The target was a bacterial cupin type-2 domain-containing protein.

Target sequence: MGRTGVAEDRHHSFAAASLEEVTAHGGARPILTRRVVGRTDSLNFIDLTVVPSGSDIGVHTHADDNEEIYVVVSGNATMRVDGRTIAVSPGDVVVNRPGGTHGLWNTGDEEVRLVVIEVPRGRAGRTVP

Starting minibinder sequence: SRRRAIERLFARLRRAKTPQEIPRIFMDFIRRYNRERGAMALEELAELIANYRRLREELFGRQ

Folding the sequences together gives this model.
């Protein structure tokens, strides 16, 4: 762990984040994102992500060494999660399993705000008590 | 059928009076469709979304 007590690495908000425009996984229109937490012992990352109306995160398949969580903070979107198409709304949590396939399209009229958390699947067994 | 349900969706979208109705109608369709009619093939979903984006732009010139 880095230094403790540094407020900017322990507290993050959409209001304060400097988001950068990226094309996510070949999506048709770009999204805005900021990695606010980098790799730790328990996390690969936490990103704050804004998907403008009409933008998307392209459908992609994860490696089997991680699990990814979308927490929908605001807005409404259409998601593909493995073989299912679902509507997501504020308060929803979507877990993208290792090796799973997912994508998201902002088919609503407001920006979609997501907290994206990726956790590793580390090597187990060698140190299991 | 799924084809008829999608045709009815787009007919309803074309009758929308305000820009805010368009995404509301579309999202209601997605919610109800998956509850009642089963999974859509990925290619079909991609086409549906592309057509929705095109219609929204045509009607209101929006993103």
């Amino acid at each position: 762990m880095g230094r403790t007590g540094v407020a900017e690495d322990r507290h993050h908000s959409f209001a304060a984040a400097s988001l950068e425009e990226v094309t996510a996984h070949g999506g048709a229109r770009p999204i805005l994102t900021r990695r606010v937490v980098g790799r730790t012992d328990s996390l690969n990352f936490i990103d704050l992500t804004v998907v403008p109306s009409g933008s998307d995160i392209g459908v992609h398949t994860h490696a089997d060494d991680n699990e990814e969580i979308y927490v929908v903070v605001s807005g409404n979107a259409t998601m593909r999660v493995d073989g299912r198409t679902i509507a997501v709304s504020p308060g929803d949590v979507v877990v993208n399993r290792p090796g799973g396939t997912h994508g998201l399209w902002n088919t609503g009229d407001e920006e979609v705000r997501l907290v994206v958390i990726e956790v590793p699947r580390g090597r187990a067994g060698r140190t299991v008590p | 059928s799924r084809r008829r349900a999608i045709e009815r969706l787009f007919a309803r979208l074309r009758r929308a009076k305000t820009p805010q109705e368009i995404p509301r109608i579309f999202m209601d369709f997605i919610r109800r469709y998956n509850r009642e009619r089963g999974a859509m093939a990925l290619e079909e979903l991609a086409e549906l979304i592309a057509n929705y984006r095109r219609l929204r732009e045509e009607l209101f010139g929006r993103q």

Every structure and every effect on binding described here was computed by a predictive model rather than measured.

The first trial made the substitution R53->I in helix 3 of the binder, where the arginine had formed a salt bridge with target D56 and a hydrogen bond to the backbone of target G54. Predicted binding was greatly reduced, and the variant could not be placed reliably on the target. Isoleucine can make neither polar interaction, and its β-branched side chain may also have suited this helical site poorly.

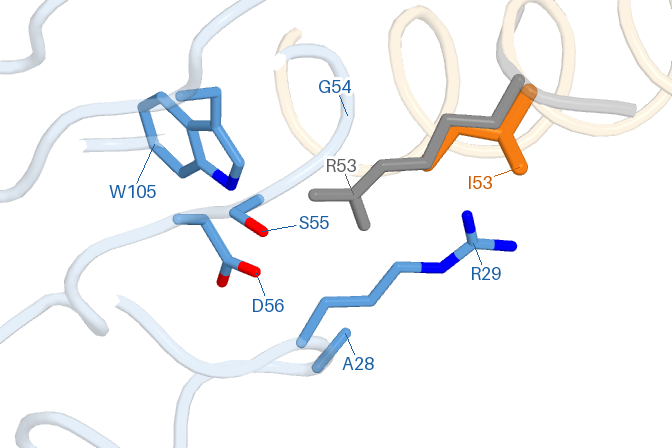
R53->I laid onto the earlier pose near target G54, S55 and D56, with the old side chain in gray, the new one in orange and target residues in blue. Only one of the repeated predictions is pictured each time, with dashes for its possible hydrogen bonds; a bond that most other predictions lack is treated as absent in the text.

In the second trial, R31->F replaced a helix 2 arginine that hydrogen-bonded to target N76 and lay against target A87. The variant scored below the starting design. The phenylalanine only grazed A87, and binder M27 and L42 each lost a contact, suggesting that a rigid ring fitted less well than a flexible polar chain.

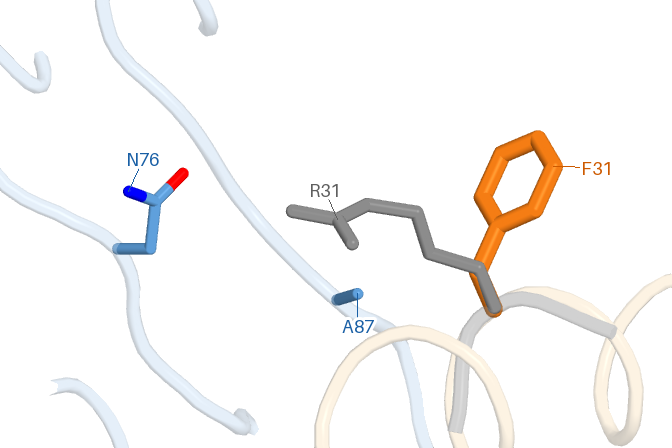
R31->F beside target N76 and A87.

The third trial, M27->V, shortened a helix 2 residue that rested on target N76, A77, A87 and T107. This was predicted to be highly damaging, and no dependable pose emerged. Valine was probably too short to span the surface that methionine had covered.

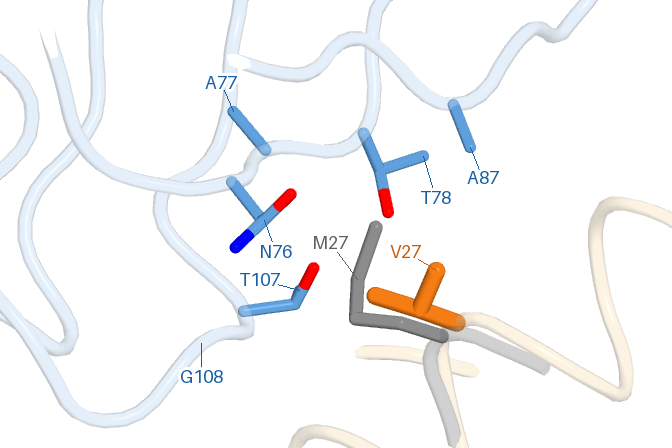
M27->V laid onto the earlier pose among target N76, A77, A87 and T107.

The fourth trial combined R31->E, at the contact with target N76 and A87, with L42->E, at a helix 3 leucine lying against target V59 and R80. Together they were predicted to impair binding severely. Both glutamates kept the packing partners of their predecessors, but the hydrogen bond to N76 disappeared and binder I30 lost A87. Placing a charge against the hydrophobic V59 may have been costly, although the two effects could not be separated.

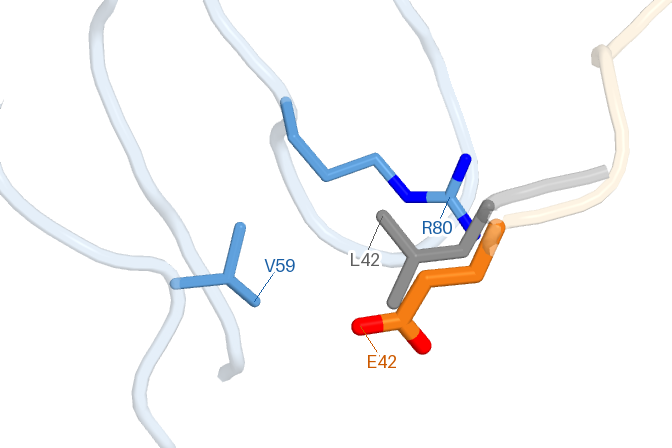
L42->E beside target V59 and R80.

The fifth trial paired R31->E with A39->E and Y52->L. Binder A39, in a loop, had only brushed target G83, whereas Y52 in helix 3 packed against target T107 and hydrogen-bonded to its backbone. Predicted binding was reduced. E39 reached target G83 and R84, but E31 made no lasting contact, and L52 kept the packing without the hydrogen bond. Binder F26 and M27 also left T107, so a looser hold on that loop may have contributed.

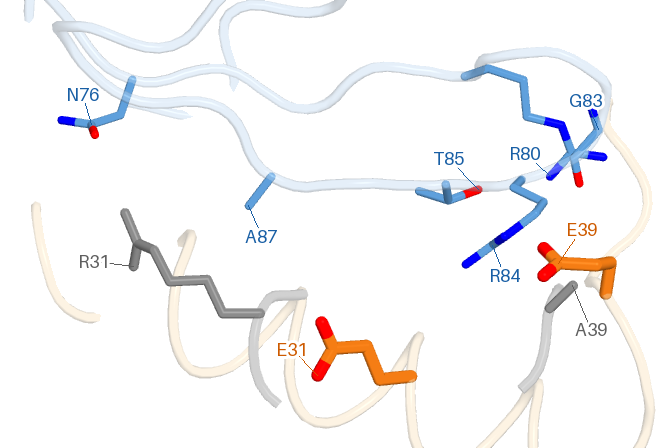
A39->E and R31->E near target N76, G83, R84 and A87.

The sixth trial introduced Q20->R in helix 2, where the glutamine had made only glancing contact with target D109. Predicted binding improved, and the variant became the running best. The arginine formed salt bridges with target D109 and E110, so a long cationic side chain appeared to complement this acidic loop. Binder L42 also gained target W105 and I49 gained target T78 and T107, while a few contacts were lost, including the hydrogen bond from binder R31 to target N76.

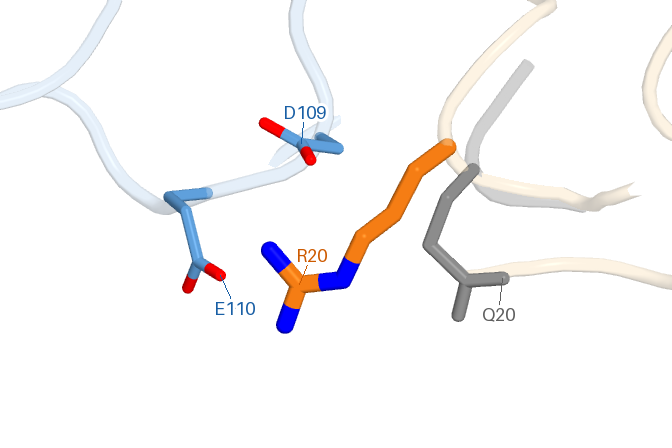
Q20->R beside target D109 and E110.

In the seventh trial, I30->V removed one methyl group from a helix 2 residue seated on target T78, T85, I86 and A87. The variant scored far below the running best. Valine no longer reached T85, and binder L42 and I49 lost their newly gained contacts. The site seemed to require a close fit, on which the seating of helix 3 also depended.

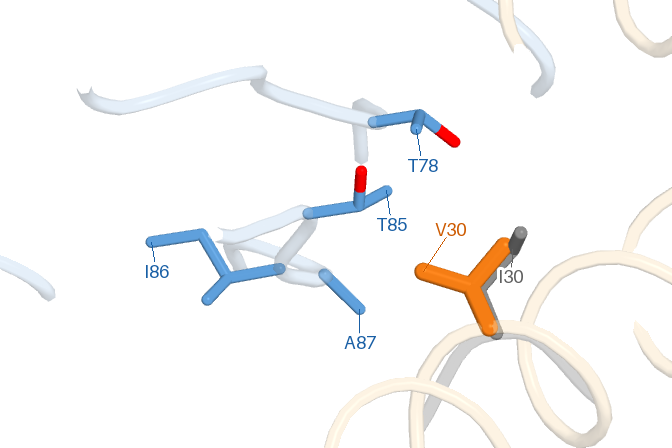
I30->V against target T78, T85, I86 and A87.

The eighth trial made three substitutions, R8->A, P23->A and M27->Q. Binder R8, in helix 1, had no lasting target contact; P23 lay on target G108 and D109, and M27 on target A77, A87 and T107. The combination was predicted to be advantageous and was carried forward. A8 stayed clear of the target and A23 retained G108, while Q27 packed against target N76 and A87 and hydrogen-bonded to S89 and the backbone of V88. Glutamine offers roughly the reach of methionine with a polar tip, a plausible benefit here, though no substitution was tested alone.

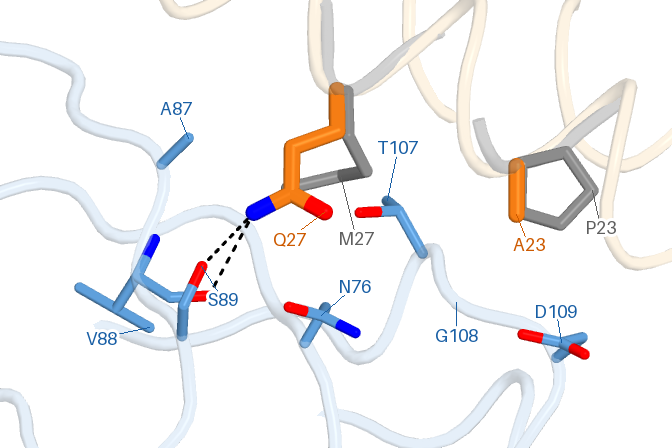
M27->Q and P23->A near target N76, A87, V88, S89, G108 and D109.

The ninth trial altered three hydrophobic positions through I30->T, L42->F and L45->N. Besides the I30 site on target T78 and T85 to A87, these involved the contacts of binder L42 with target V59 and W105, and of L45 with target T85 and W105. Predicted binding fell sharply, leaving no trustworthy pose. Two smaller polar residues and a bulkier ring probably disrupted the central packing between them.

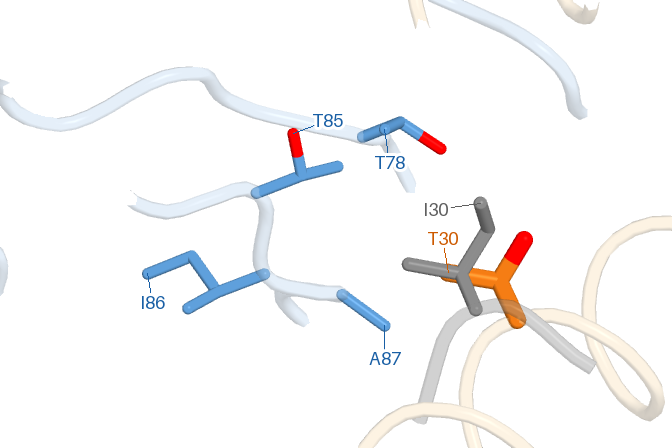
I30->T near target T78, T85, I86 and A87.

The tenth trial, R53->E, reversed the charge of a residue that now hydrogen-bonded to the backbones of target G54, S55 and N106 and still paired with target D56. It was expected to hurt binding badly. The binder adopted a different pose, in which E53 formed a salt bridge with target R80. Repulsion from D56 may have disfavored the original arrangement.

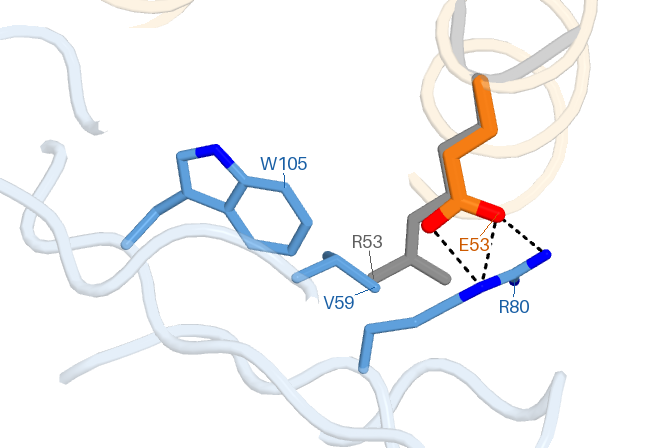
R53->E near target V59, R80 and W105, with the old binder laid onto the new pose.

The eleventh trial joined A39->W, at the loop residue skimming target G83 and R84, with I49->V, at a helix 3 residue contacting target T78, W105 and T107. The pair scored below the running best. The tryptophan found no stable partner, the valine lost T78, and binder N34 stopped packing against target T85. Thinner packing at position 49 was a plausible cause, but was not isolated.

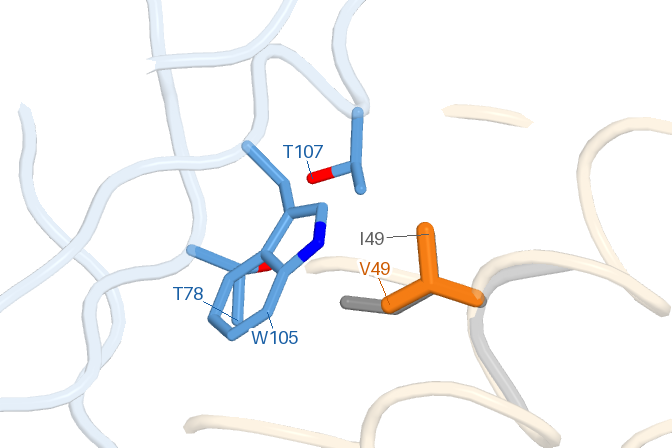
I49->V beside target T78, W105 and T107.

The twelfth trial comprised N34->R, I49->R and R53->Q. Binder N34, in helix 2, lay against target T85 and hydrogen-bonded to its backbone, I49 sat on target T78, W105 and T107, and R53 engaged the target segment G54 to D56 and N106. The set was predicted to be highly damaging, and the binder's placement became uncertain. Forcing a long charged residue into the space filled by I49 may have been part of the cost.

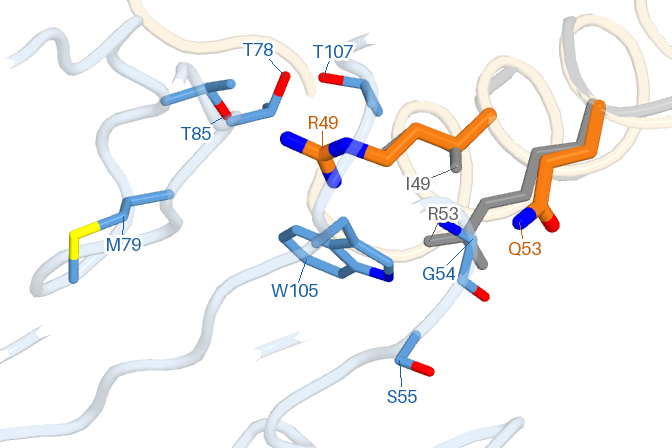
R53->Q and I49->R laid onto the earlier pose near target G54, S55, T78, W105 and T107.

In the thirteenth trial, R20->K, A23->G and I30->L changed helix 2 residues that rested, respectively, on target D109, on G108, and on T78 and T85 to A87. Predicted binding was greatly reduced. K20 and G23 made only marginal contacts, L30 kept T78 alone, and binder Q27 lost its hydrogen bond to target S89. Leucine's different branching apparently fitted the isoleucine site poorly, and glycine may also have destabilized the helix.

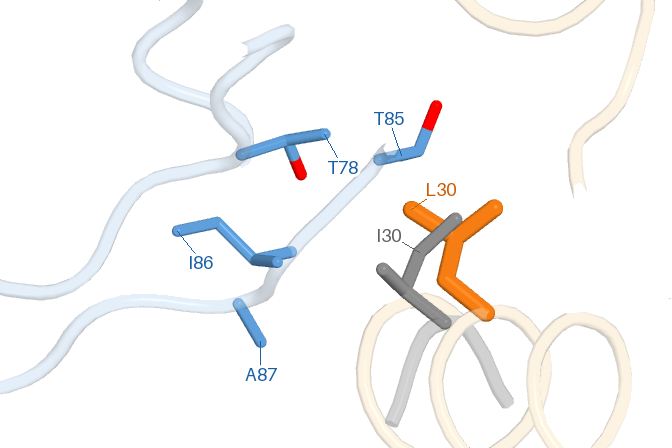
I30->L near target T78, T85, I86 and A87.

The fourteenth trial made A46->E, at a helix 3 position without a lasting target contact, and R53->L, at the arginine bonded to target D56 and the nearby backbone. The pair was predicted to improve binding and became the running best. E46 just grazed target W105, and L53 packed against target G54. Binder E57 gained a salt bridge with target R29, R56 a hydrogen bond to target S53, and L42 a contact with target R80, while several other contacts lapsed. The arginine's polar bonds were thus dispensable in this background. Leucine favors helices more than isoleucine does, which might explain the contrast with the first trial, but the accompanying substitutions also differed.

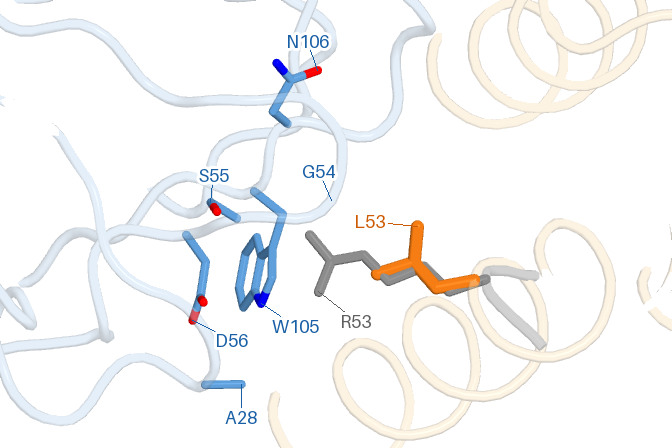
R53->L near target G54, S55, D56 and N106.

The fifteenth trial, R37->F, changed a binder loop residue that made no persistent contact with the target. Predicted binding was essentially unchanged, and the substitution was not kept. The phenylalanine likewise stayed off the target. The salt bridge between binder E57 and target R29 disappeared, suggesting that it contributed little.

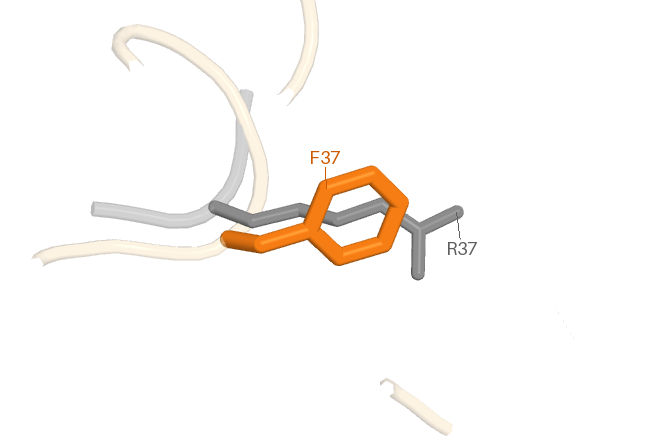
R37->F, with no target residue close enough to be drawn.

The sixteenth trial combined P19->R, A23->L and L45->A. Binder P19 had brushed target D109, A23 lay on target G108 and D109, and L45 on target T85 and W105. The variant scored far below the running best. R19 formed a salt bridge with D109 and L23 contacted target N76 and G108, but A45 lost W105, binder R20 no longer packed on D109, and I30 lost target T78. New contacts, including several hydrogen bonds, apparently did not compensate for weaker central packing.

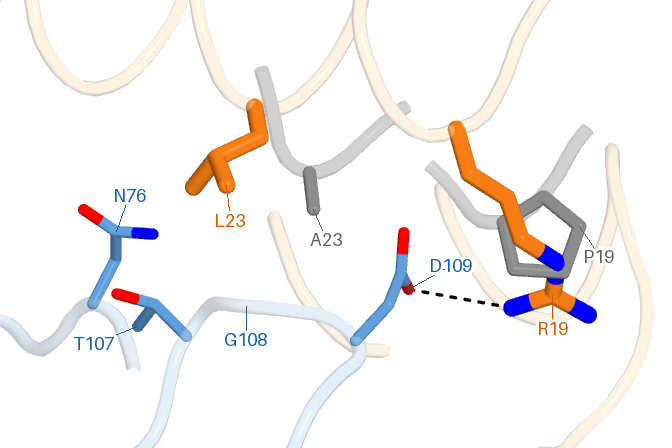
A23->L and P19->R near target N76, T107, G108 and D109.

The seventeenth trial paired N34->G, at the residue packed and hydrogen-bonded against target T85, with E47->R, at a helix 3 position lacking stable contacts. Both were predicted to be tolerated, with no clear gain, and the running best stood. G34 only skimmed T85, R47 remained unengaged, and the salt bridge from binder E57 was again lost. The interactions of N34 therefore seemed nonessential.

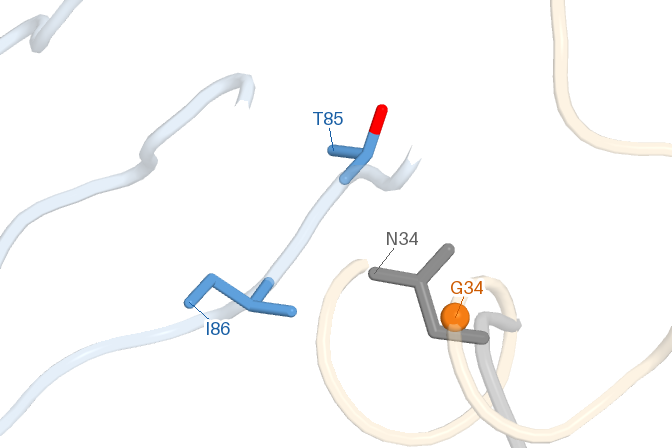
N34->G beside target T85 and I86.

The best design overall came from the fourteenth trial and carried R8->A, Q20->R, P23->A, M27->Q, A46->E and R53->L. It scored far above the starting design, with a confidently predicted interface.

Final sequence: SRRRAIEALFARLRRAKTPREIARIFQDFIRRYNRERGAMALEELEELIANYLRLREELFGRQ

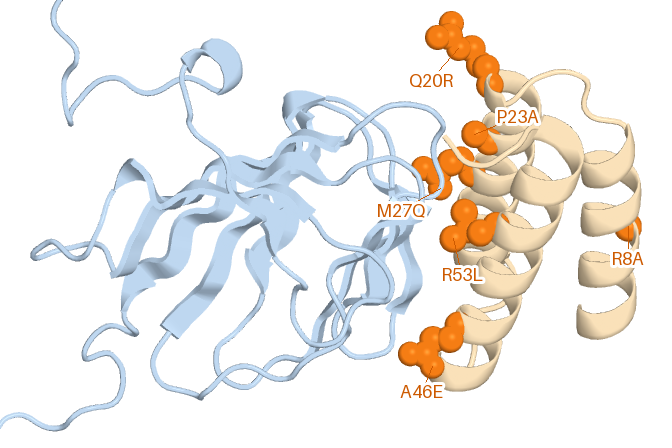
The final complex, with the target in pale blue, the binder in pale orange and side chains that differ from the start as orange spheres.

Overall, the predictions favored a closely fitted hydrophobic center, with binder I30 on target T78 and T85 to A87, L42 on V59 and R80, L45 on T85 and W105, and I49 on T78, W105 and T107. The evidence was strongest for isoleucine at position 30, where even valine was damaging; the other three were changed only in combinations, all unfavorable. Around this center, the predictions favored arginine at binder position 20 facing target D109 and E110, and a long side chain at 27, where glutamine finally hydrogen-bonded to target T78 and the A77 backbone. The best design also had a small alanine at 23, retained R31 against target A87 and S89, and held the target's T107, G108 and S53 through Y52 and R56. Position 53 accepted arginine or, alongside E46, leucine against target G54, whereas binder positions 34, 37 and 47 appeared permissive. The predictions argued against shrinking or charging the central residues, and against valine at 27, phenylalanine at 31, and isoleucine or glutamate at 53.